# Lecture Notes: Reshaping a Small Binder for an ACT-like Domain

The target is the plant bHLH transcription factor ACT-like domain-containing protein from Apioideae.

Target sequence: MGITMGRKGLTLRRKLRVLKNLTNSKSVKTTSIIMDAFLYILKLKLQLNAMHKEHLYVTQHLQEVKVEKTEKGLIEIKVACEMGKDMLVPVLEVLEKMNLNVLDAKVSCDCIFAMEAVVEELDKAPLDMGQVREAILLAIQSQA

Starting binder: SLSPAELREEIARILLAAGRMKDHSEREAFRWMREEVVRLLNEQGLPWTAIFRQLPGGRFQAKVGNVTYEVDFKTSEVTVEESPEN

Predicted starting complex, target first:
């Protein structure tokens, strides 16, 4: 791995100085600093993976579905379960089948699936929040 | 997978398409937009976070990471705003 002299070489040298300081590298050679930085990045990735693994273990039994009606008559839905980008579509299909229109949704797909949604009822038929909760739970469990 | 710039461009195209769904209700266009953005993000195979909001006045908003995309259903105009991360 070589360093080209020029405009990008000057930017690279500045970044190498930062990397040397962050990684506590004792090397003065550019290629050795880059190698030390690579090993440091690998170490951070391994640490991140270990933290993700521990987080997943703690949340493996975390299947949370909360359904609450607000004072304004809207419904707040909070879903958290083990990672599954495949979980969003089944959950949204349940909401559609129950005539619930999503007004606001925050969705996160990483180590766990998490969604916080505000929905409105399109139907005037009675709808129990427990029924909504159970339908979502069933959809999540059938995907596992 | 798409580069960050390509991904931003594709998300903007999805919002533009949603804003042009004049044969559909605002609710149907917003649902389509959500589903298409999610499909695109899932195809990248990387973790993601998004906020989808149907705003008053016929505006749809999607925030993906630090970038906010918004389309006005009446005008079909799309705006893209990138927020600095603190």
């Amino acid at each position: 791995m070589g360093i080209t002299m020029g405009r990008k070489g000057l930017t690279l040298r500045r970044k190498l100085r930062v990397l040397k300081n962050l990684t506590n590298s004792k090397s003065v050679k550019t290629t050795s600093i880059i190698m030390d930085a690579f090993l440091y990045i690998l170490k951070l990735k391994l640490q991140l993976n270990a933290m993700h693994k521990e987080h997943l273990y703690v949340t493996q039994h975390l299947q949370e579905v909360k359904v609450e009606k607000t004072e304004k008559g809207l419904i707040e839905i909070k879903v958290a379960c083990e990672m599954g980008k495949d979980m969003l579509v089944p959950v949204l299909e349940v909401l559609e089948k129950m005539n619930l229109n999503v007004l606001d949704a925050k969705v996160s797909c990483d180590c766990i699936f998490a969604m916080e949604a505000v929905v409105e009822e399109l139907d005037k038929a009675p709808l129990d929040m427990g029924q909504v909760r159970e339908a979502i739970l069933l959809a999540i469990q059938s995907q596992a | 997978s798409l580069s960050p710039a390509e991904l931003r461009e594709e998300i903007a195209r999805i919002l533009l398409a949603a804003g042009r769904m004049k044969d559909h209700s605002e609710r149907e266009a917003f649902r389509w937009m959500r589903e298409e953005v999610v499909r695109l993000l899932n195809e990248q195979g990387l973790p993601w976070t998004a906020i989808f909001r149907q705003l008053p006045g016929g505006r749809f908003q999607a925030k993906v990471g630090n970038v906010t995309y918004e389309v006005d259903f009446k005008t079909s105009e799309v705006t893209v705003e990138e927020s600095p991360e603190n």

Every structure and every outcome in these notes was computed, and none has been tested at the bench.

## Trp48Ile with Gln54Leu

The first mutant carried two changes on the binder's first strand. Trp48 packed against the target's Val107 and Cys109, and its backbone hydrogen-bonded with that of Cys109. Gln54, further along the strand, made a backbone-to-backbone hydrogen bond with the target's Leu103.

The predicted interface of this double mutant was likely far worse than that of the starting design, which stayed the incumbent. The model did not settle on a placement for either new side chain, so no new contacts can be read. Isoleucine is smaller than tryptophan and not aromatic, and may have covered Val107 and Cys109 less well, but the pair cannot be separated.

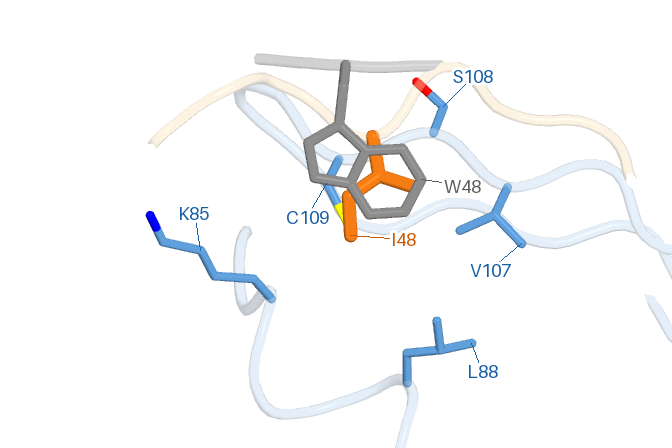
Trp48Ile laid onto the earlier design's pose, with the old side chain in gray, the new one in orange and the target's Lys85, Leu88, Val107, Ser108 and Cys109 in blue. The close-ups each come from a single predicted structure, whose polar contacts are dashed; the description keeps to bonds found in a majority of the models.

## Phe52Tyr

Phe52 sits mid-strand in the binder, where its backbone paired with the target's Ala105. The change added a single hydroxyl group to the ring.

My guess, from the prediction, was that Phe52Tyr weakens binding, and the incumbent was kept. The tyrosine's position was not modelled with confidence, so its contacts stay unknown. One possible reason is that the added polar group sat poorly in nonpolar surroundings.

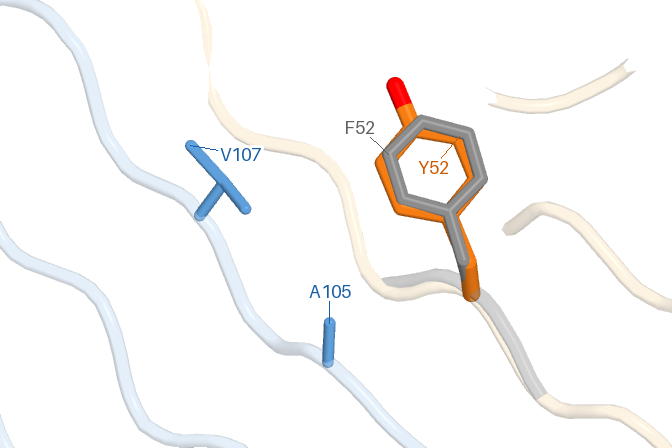
Phe52Tyr laid onto the earlier design's pose, with the target's Ala105 and Val107.

## Asn42Glu

Asn42 lies on the binder's second helix and made only slight contact with the target's Lys85. The change swapped a neutral side chain for an acidic one.

With Asn42Glu engineered in, the target was expected to find the binder an unchanged partner, and the incumbent held its place. The new glutamate lay near the target's Asp86, a like charge, while the binder's Thr49 gained packing on Ser108. Perhaps a mild repulsion and a small gain cancelled out.

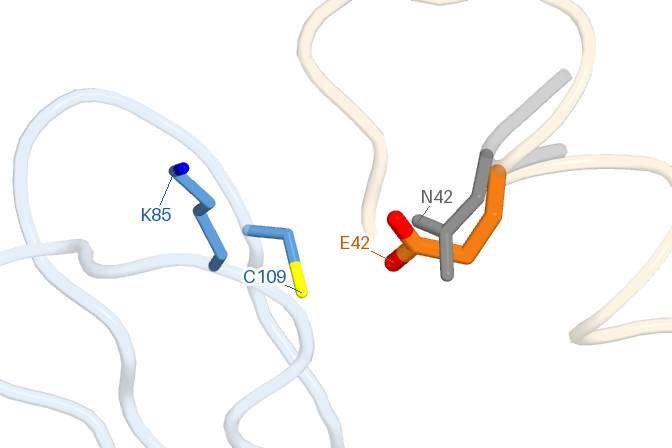
Asn42Glu, with the target's Lys85 and Cys109.

## Arg53Asn with Gln54Ile

These two changes were neighbors on the first strand. Arg53 packed on the target's Asp104 and formed a salt bridge with it; Gln54 again contributed its backbone hydrogen bond with Leu103.

The predicted interface was likely far worse than the incumbent's, so neither change was carried forward. Neither new side chain had a trustworthy modelled position. Asparagine has no charge to offer Asp104, which may have mattered, though the isoleucine beside it could share the blame.

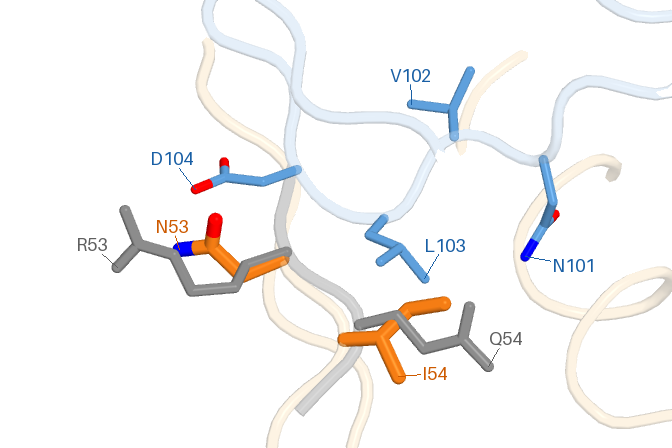
Arg53Asn and Gln54Ile laid onto the earlier design's pose, with the target's Asn101, Val102, Leu103 and Asp104.

## Arg53Phe

Here position 53 changed alone. The incumbent still had Arg53, with its packing and salt bridge to the target's Asp104.

My guess, again from the prediction, was that Arg53Phe weakens binding severely; the incumbent remained. The phenylalanine could not be placed reliably. The likely reason is charge: an aromatic ring cannot replace a positive group facing an aspartate.

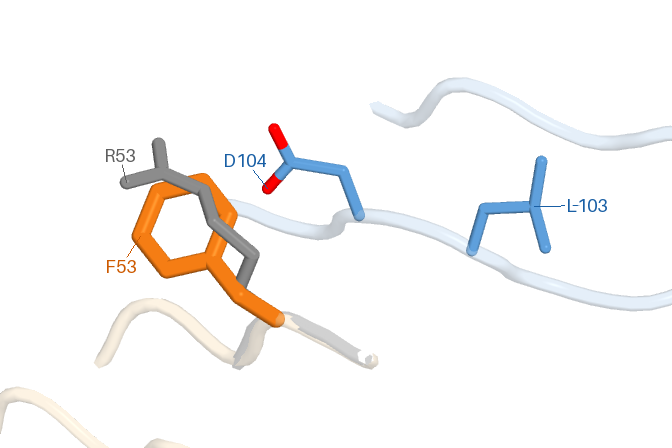
Arg53Phe laid onto the earlier design's pose, with the target's Leu103 and Asp104.

## Glu26Pro with Gln61Ser

Glu26 is on the binder's second helix and Gln61 on its second strand. Neither had a steady contact with the target.

With both changes engineered in, the target was predicted to find the binder a much tighter partner, and this mutant became the incumbent. The new proline and serine did not touch the target either. The gains appeared elsewhere: Glu35 packed on Val89, the Asn42 side chain hydrogen-bonded to the backbone of Lys85, and Thr49 packed on Lys106. Those contacts accompany the improvement, but do not show how two distant changes produced it, or which one mattered.

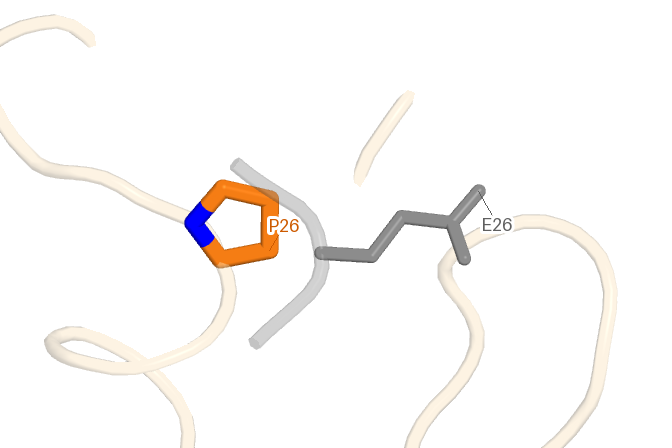
Glu26Pro, with no target residue close enough to be drawn.

## Glu35Val

Glu35, on the second helix, packed against the target's Val89 and Leu92. The change replaced an acid with a small nonpolar side chain.

The predicted interface was likely better than the incumbent's, and Glu35Val was carried forward. Valine kept the packing on Val89 but not on Leu92, while Asn42 gained packing on Lys85. A nonpolar side chain probably suits Val89 better than a charged one.

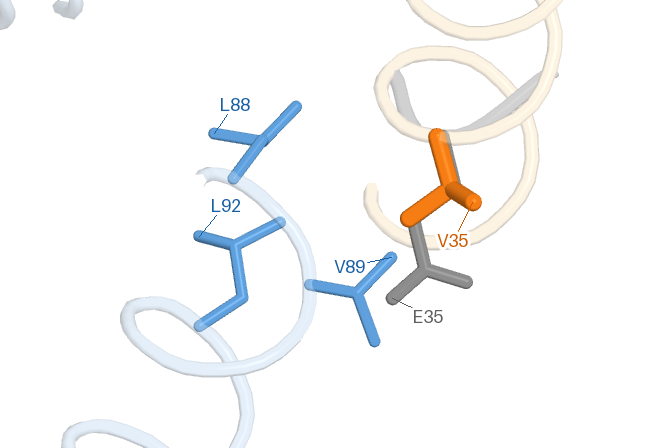
Glu35Val, with the target's Leu88, Val89 and Leu92.

## Arg27Lys

Arg27, also on the second helix, packed on the target's Asn101 and Leu122. Lysine preserves the positive charge with a different end group.

My guess, from the prediction, was that Arg27Lys leaves binding unchanged, so the incumbent stood. Lysine still packed on Asn101 but lost Leu122, and the binder's Arg31 gained packing on Glu96. The conserved charge may explain why so little changed.

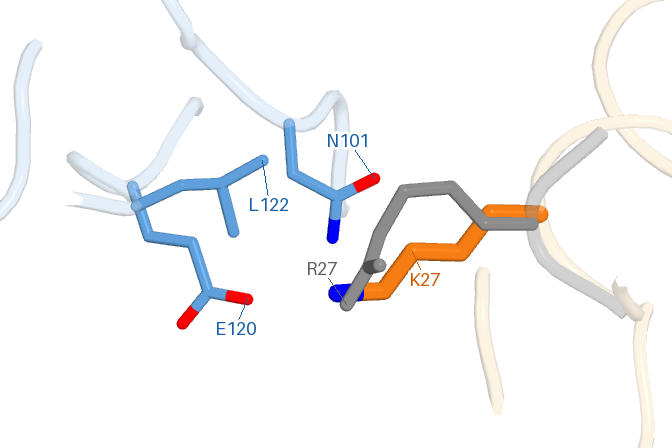
Arg27Lys, with the target's Asn101, Glu120 and Leu122.

## Phe52Tyr, on the Pro26, Ser61 and Val35 background

The same change was now made in a different incumbent. Phe52 kept its backbone hydrogen bond with the target's Ala105 and also packed on Val107.

With this change engineered in, the target was predicted to find the binder a much looser partner, and phenylalanine stayed. Yet tyrosine retained both contacts. What disappeared was Asn42's hydrogen bond to the backbone of Lys85, along with its packing there. Those losses fit the direction of the result, but hardly account for its size.

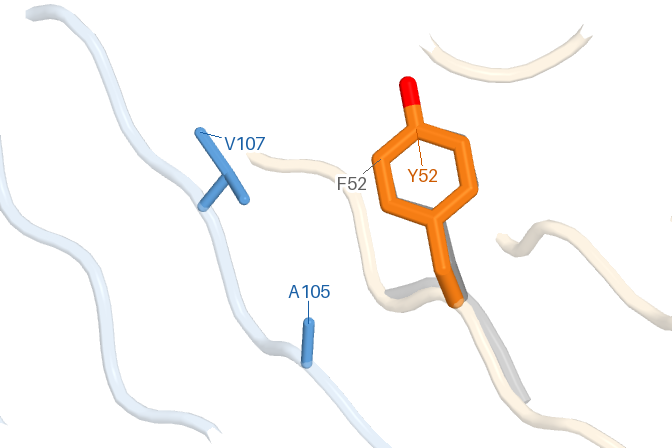
Phe52Tyr in the later background, with the target's Ala105 and Val107.

## Glu70Ile

Glu70 is on the binder's third strand, without a steady target contact. The change put a nonpolar side chain in place of an acidic one.

The predicted interface was likely equal to the incumbent's, which stayed in place. Isoleucine made no steady contact either, although Arg31 gained packing on the target's Leu92. A residue away from the interface would be expected to have little direct effect.

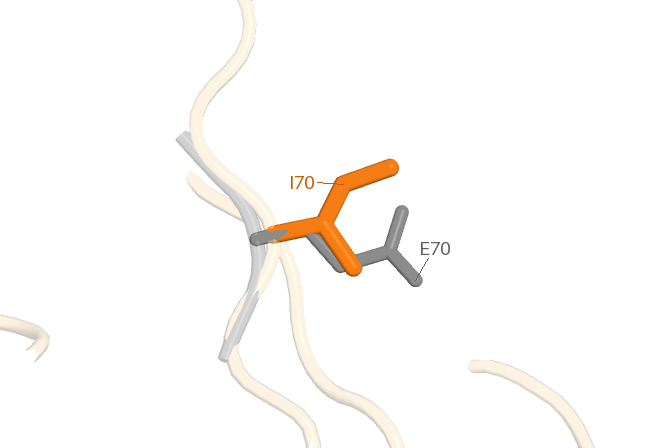
Glu70Ile, with no target residue close enough to be drawn.

## Arg34Met

Arg34, on the second helix, packed on the target's Val102. Methionine is also long, but uncharged.

My guess, from the prediction, was that Arg34Met strengthens binding, and it joined the incumbent. Methionine packed on both Leu92 and Val102. Nearby, Phe30 gained Val102, Arg31 gained Leu92, and the Gln54 side chain hydrogen-bonded to the backbone of Val102. In exchange, Asn42 lost its contacts with Lys85 and Gln54 its packing on Leu103. A nonpolar side chain likely fits this nonpolar patch better.

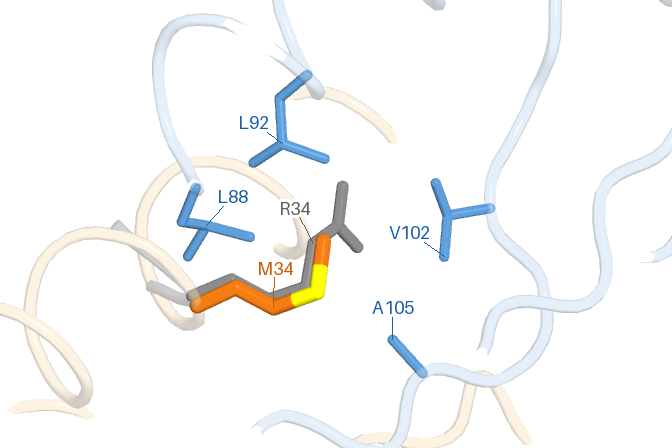
Arg34Met, with the target's Leu88, Leu92, Val102 and Ala105.

## Arg27Ala with Arg31Val

This double mutant removed two positive charges from the second helix. Arg27 packed on the target's Asn101 and Leu122; Arg31 packed on Leu92 and formed a salt bridge with Glu96.

With both changes engineered in, the target was expected to find an unchanged partner, and the incumbent kept both arginines. Alanine made only light contact with Asn101, and valine with Leu92. The contacts alone would suggest a loss, so the level result is unexplained.

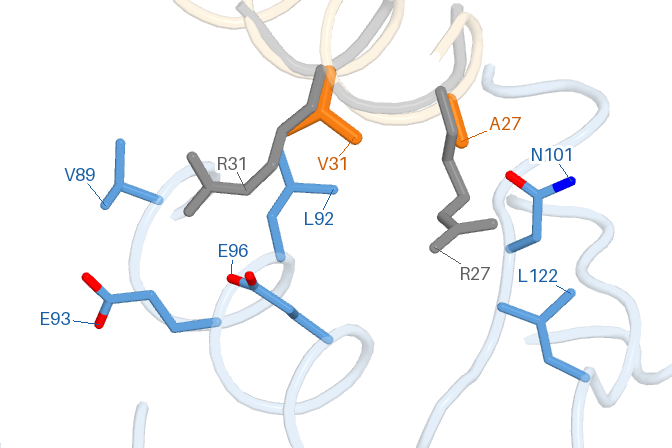
Arg27Ala and Arg31Val, with the target's Val89, Leu92, Glu93, Glu96, Asn101 and Leu122.

## Ala50Leu with Ile51Leu

Both changes were on the first strand. Ala50 made a backbone-to-backbone hydrogen bond with the target's Val107, and Ile51 packed on Lys106.

The predicted interface was likely worse than the incumbent's, and the pair was dropped. Both original contacts survived, but Arg53 lost its packing on Asp104. The added bulk at position 50 may have disturbed the strand, though the two changes were not tested apart.

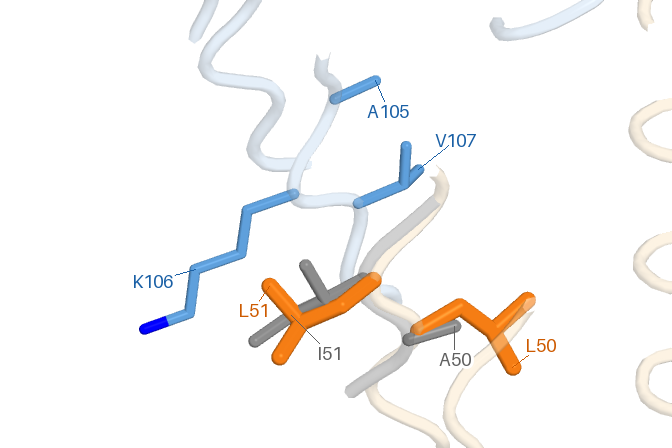
Ala50Leu and Ile51Leu, with the target's Ala105, Lys106 and Val107.

## Phe52Tyr, on the background with Met34 added

The change returned once more. Phe52 still paired through its backbone with the target's Ala105 and packed on Val107.

My guess, from the prediction, was that Phe52Tyr leaves binding unchanged here, so the incumbent stayed. Tyrosine kept both contacts and added packing on Ala105. The cost of the hydroxyl seems to depend on the rest of the design, and the contacts do not reveal why.

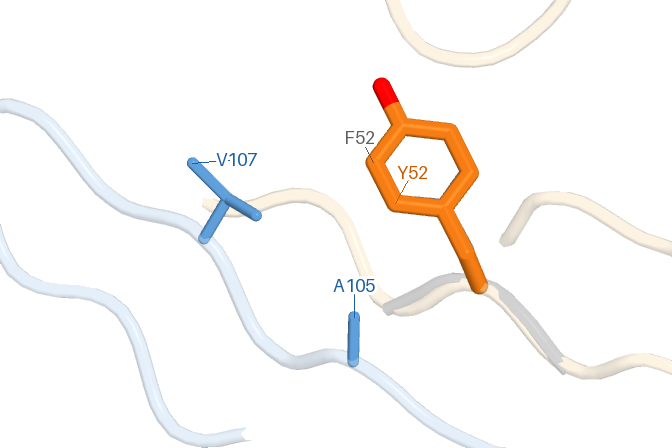
Phe52Tyr in the background with Met34, with the target's Ala105 and Val107.

## Phe30Asn

Phe30, on the second helix, packed on the target's Val102. Asparagine is smaller and polar.

With Phe30Asn engineered in, the target was predicted to find an unchanged partner, and the incumbent was retained. Asparagine only grazed Val102. Gln54 regained packing on Leu103 but lost its side-chain hydrogen bond to the backbone of Val102; Arg31 and Arg53 lost packing on Leu92 and Asp104. The contacts leave the even result unexplained.

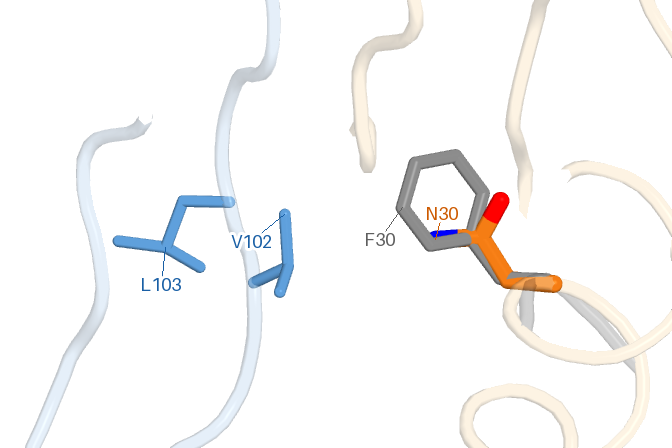
Phe30Asn, with the target's Val102 and Leu103.

## Leu46Met with Pro47Gly

These changes fell in the loop before the first strand. Leu46 lightly touched the target's Cys109, and Pro47 packed on Asp110.

The predicted interface was likely equal to the incumbent's, which was left as it was. Methionine kept the light touch on Cys109, and glycine made slight contact with Cys109 and Asp110. Contacts this modest may simply carry little weight.

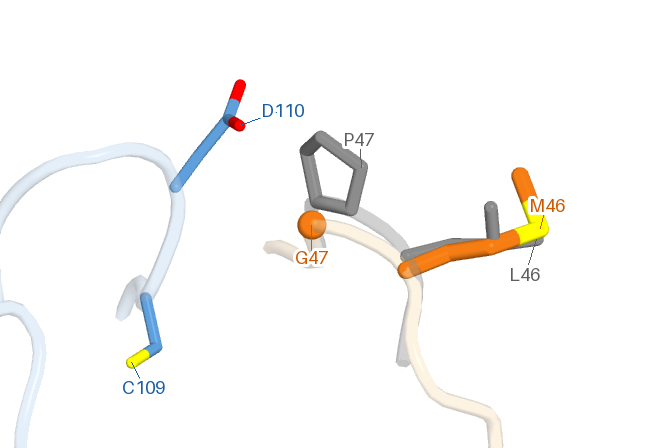
Leu46Met and Pro47Gly, with the target's Cys109 and Asp110.

## Arg31Tyr

Arg31 packed on the target's Leu92 and formed a salt bridge with Glu96. The change exchanged its charge for an aromatic ring with a hydroxyl.

My guess, from the prediction, was that Arg31Tyr leaves binding unchanged, and arginine stayed. Tyrosine packed on Leu92, Glu96 and Val102, and its side chain hydrogen-bonded to the backbone of Leu100 and Val102. Arg27 gained hydrogen bonds to Asn99 and to the backbone of Leu100. Against this, the salt bridge went, Met34 lost Val102, and the binder's Glu28 came near the like-charged Glu96. Gains and losses probably balanced.

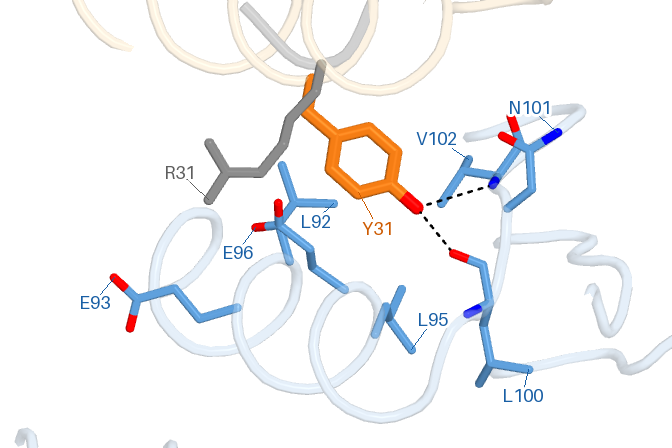
Arg31Tyr, with the target's Leu92, Glu93, Leu95, Glu96, Leu100, Asn101 and Val102.

## Arg27Ser

Arg27 packed on the target's Asn101 and Leu122. Serine is much smaller and uncharged.

With Arg27Ser engineered in, the target was expected to find an unchanged partner, and the incumbent was not replaced. Serine hydrogen-bonded to Asn101 but no longer reached Leu122. One polar contact may have made up for the lost packing.

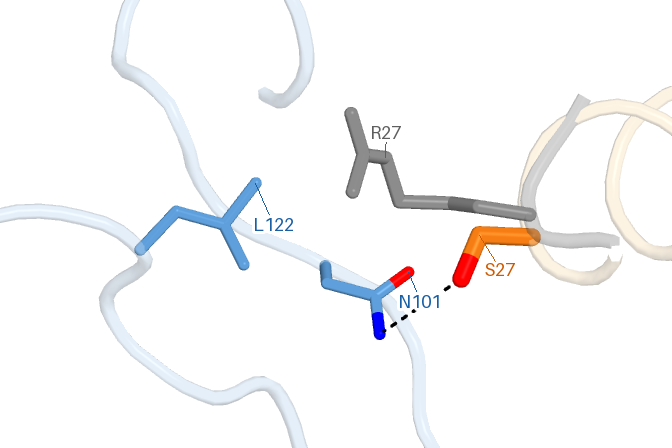
Arg27Ser, with the target's Asn101 and Leu122.

## The best design

The last incumbent, and so the best design overall, carried Glu26Pro, Gln61Ser, Glu35Val and Arg34Met. It was predicted to be far better than the starting design, with a confidently modelled interface.

Final binder: SLSPAELREEIARILLAAGRMKDHSPREAFRWMMVEVVRLLNEQGLPWTAIFRQLPGGRFSAKVGNVTYEVDFKTSEVTVEESPEN

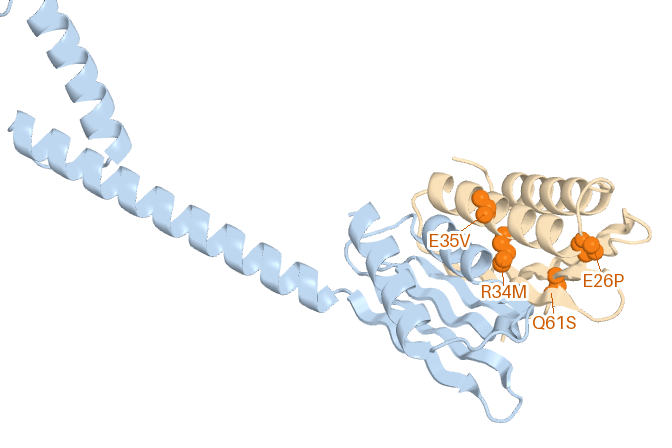
The whole final complex, with the target in pale blue, the binder in pale orange and the side chains that differ from the start as orange spheres.

## What this target wants from a binder

The predictions favor two cooperating surfaces. The binder's first strand lies along the target's strand from Val102 to Cys109, held by backbone hydrogen bonds at positions 48, 50, 52 and 54. Its second helix covers the nonpolar patch formed by Leu88, Val89, Leu92 and Val102.

On the strand, position 53 calls for a positive side chain facing Asp104: phenylalanine alone was predicted to be far worse, as was asparagine alongside a second change. Keep phenylalanine at 52, since tyrosine ranged from neutral to far worse and never helped. Keep Trp48, Gln54, Ala50 and Ile51 too, with less certainty, because their replacements were tested only in pairs.

On the helix, favor nonpolar side chains at 34 and 35, where methionine and valine each improved on a charged residue. Positions 27, 30, 31 and 42 tolerated quite different side chains, as did the loop at 46 and 47, so their contacts look less decisive than they appear. Positions 26 and 61 carry a caution: as a pair they brought a large predicted gain without touching the target, so a contact list does not tell the whole story.

Avoid, above all, removing the charge facing Asp104, and avoid leaving charged side chains against the nonpolar helix patch when a nonpolar one fits.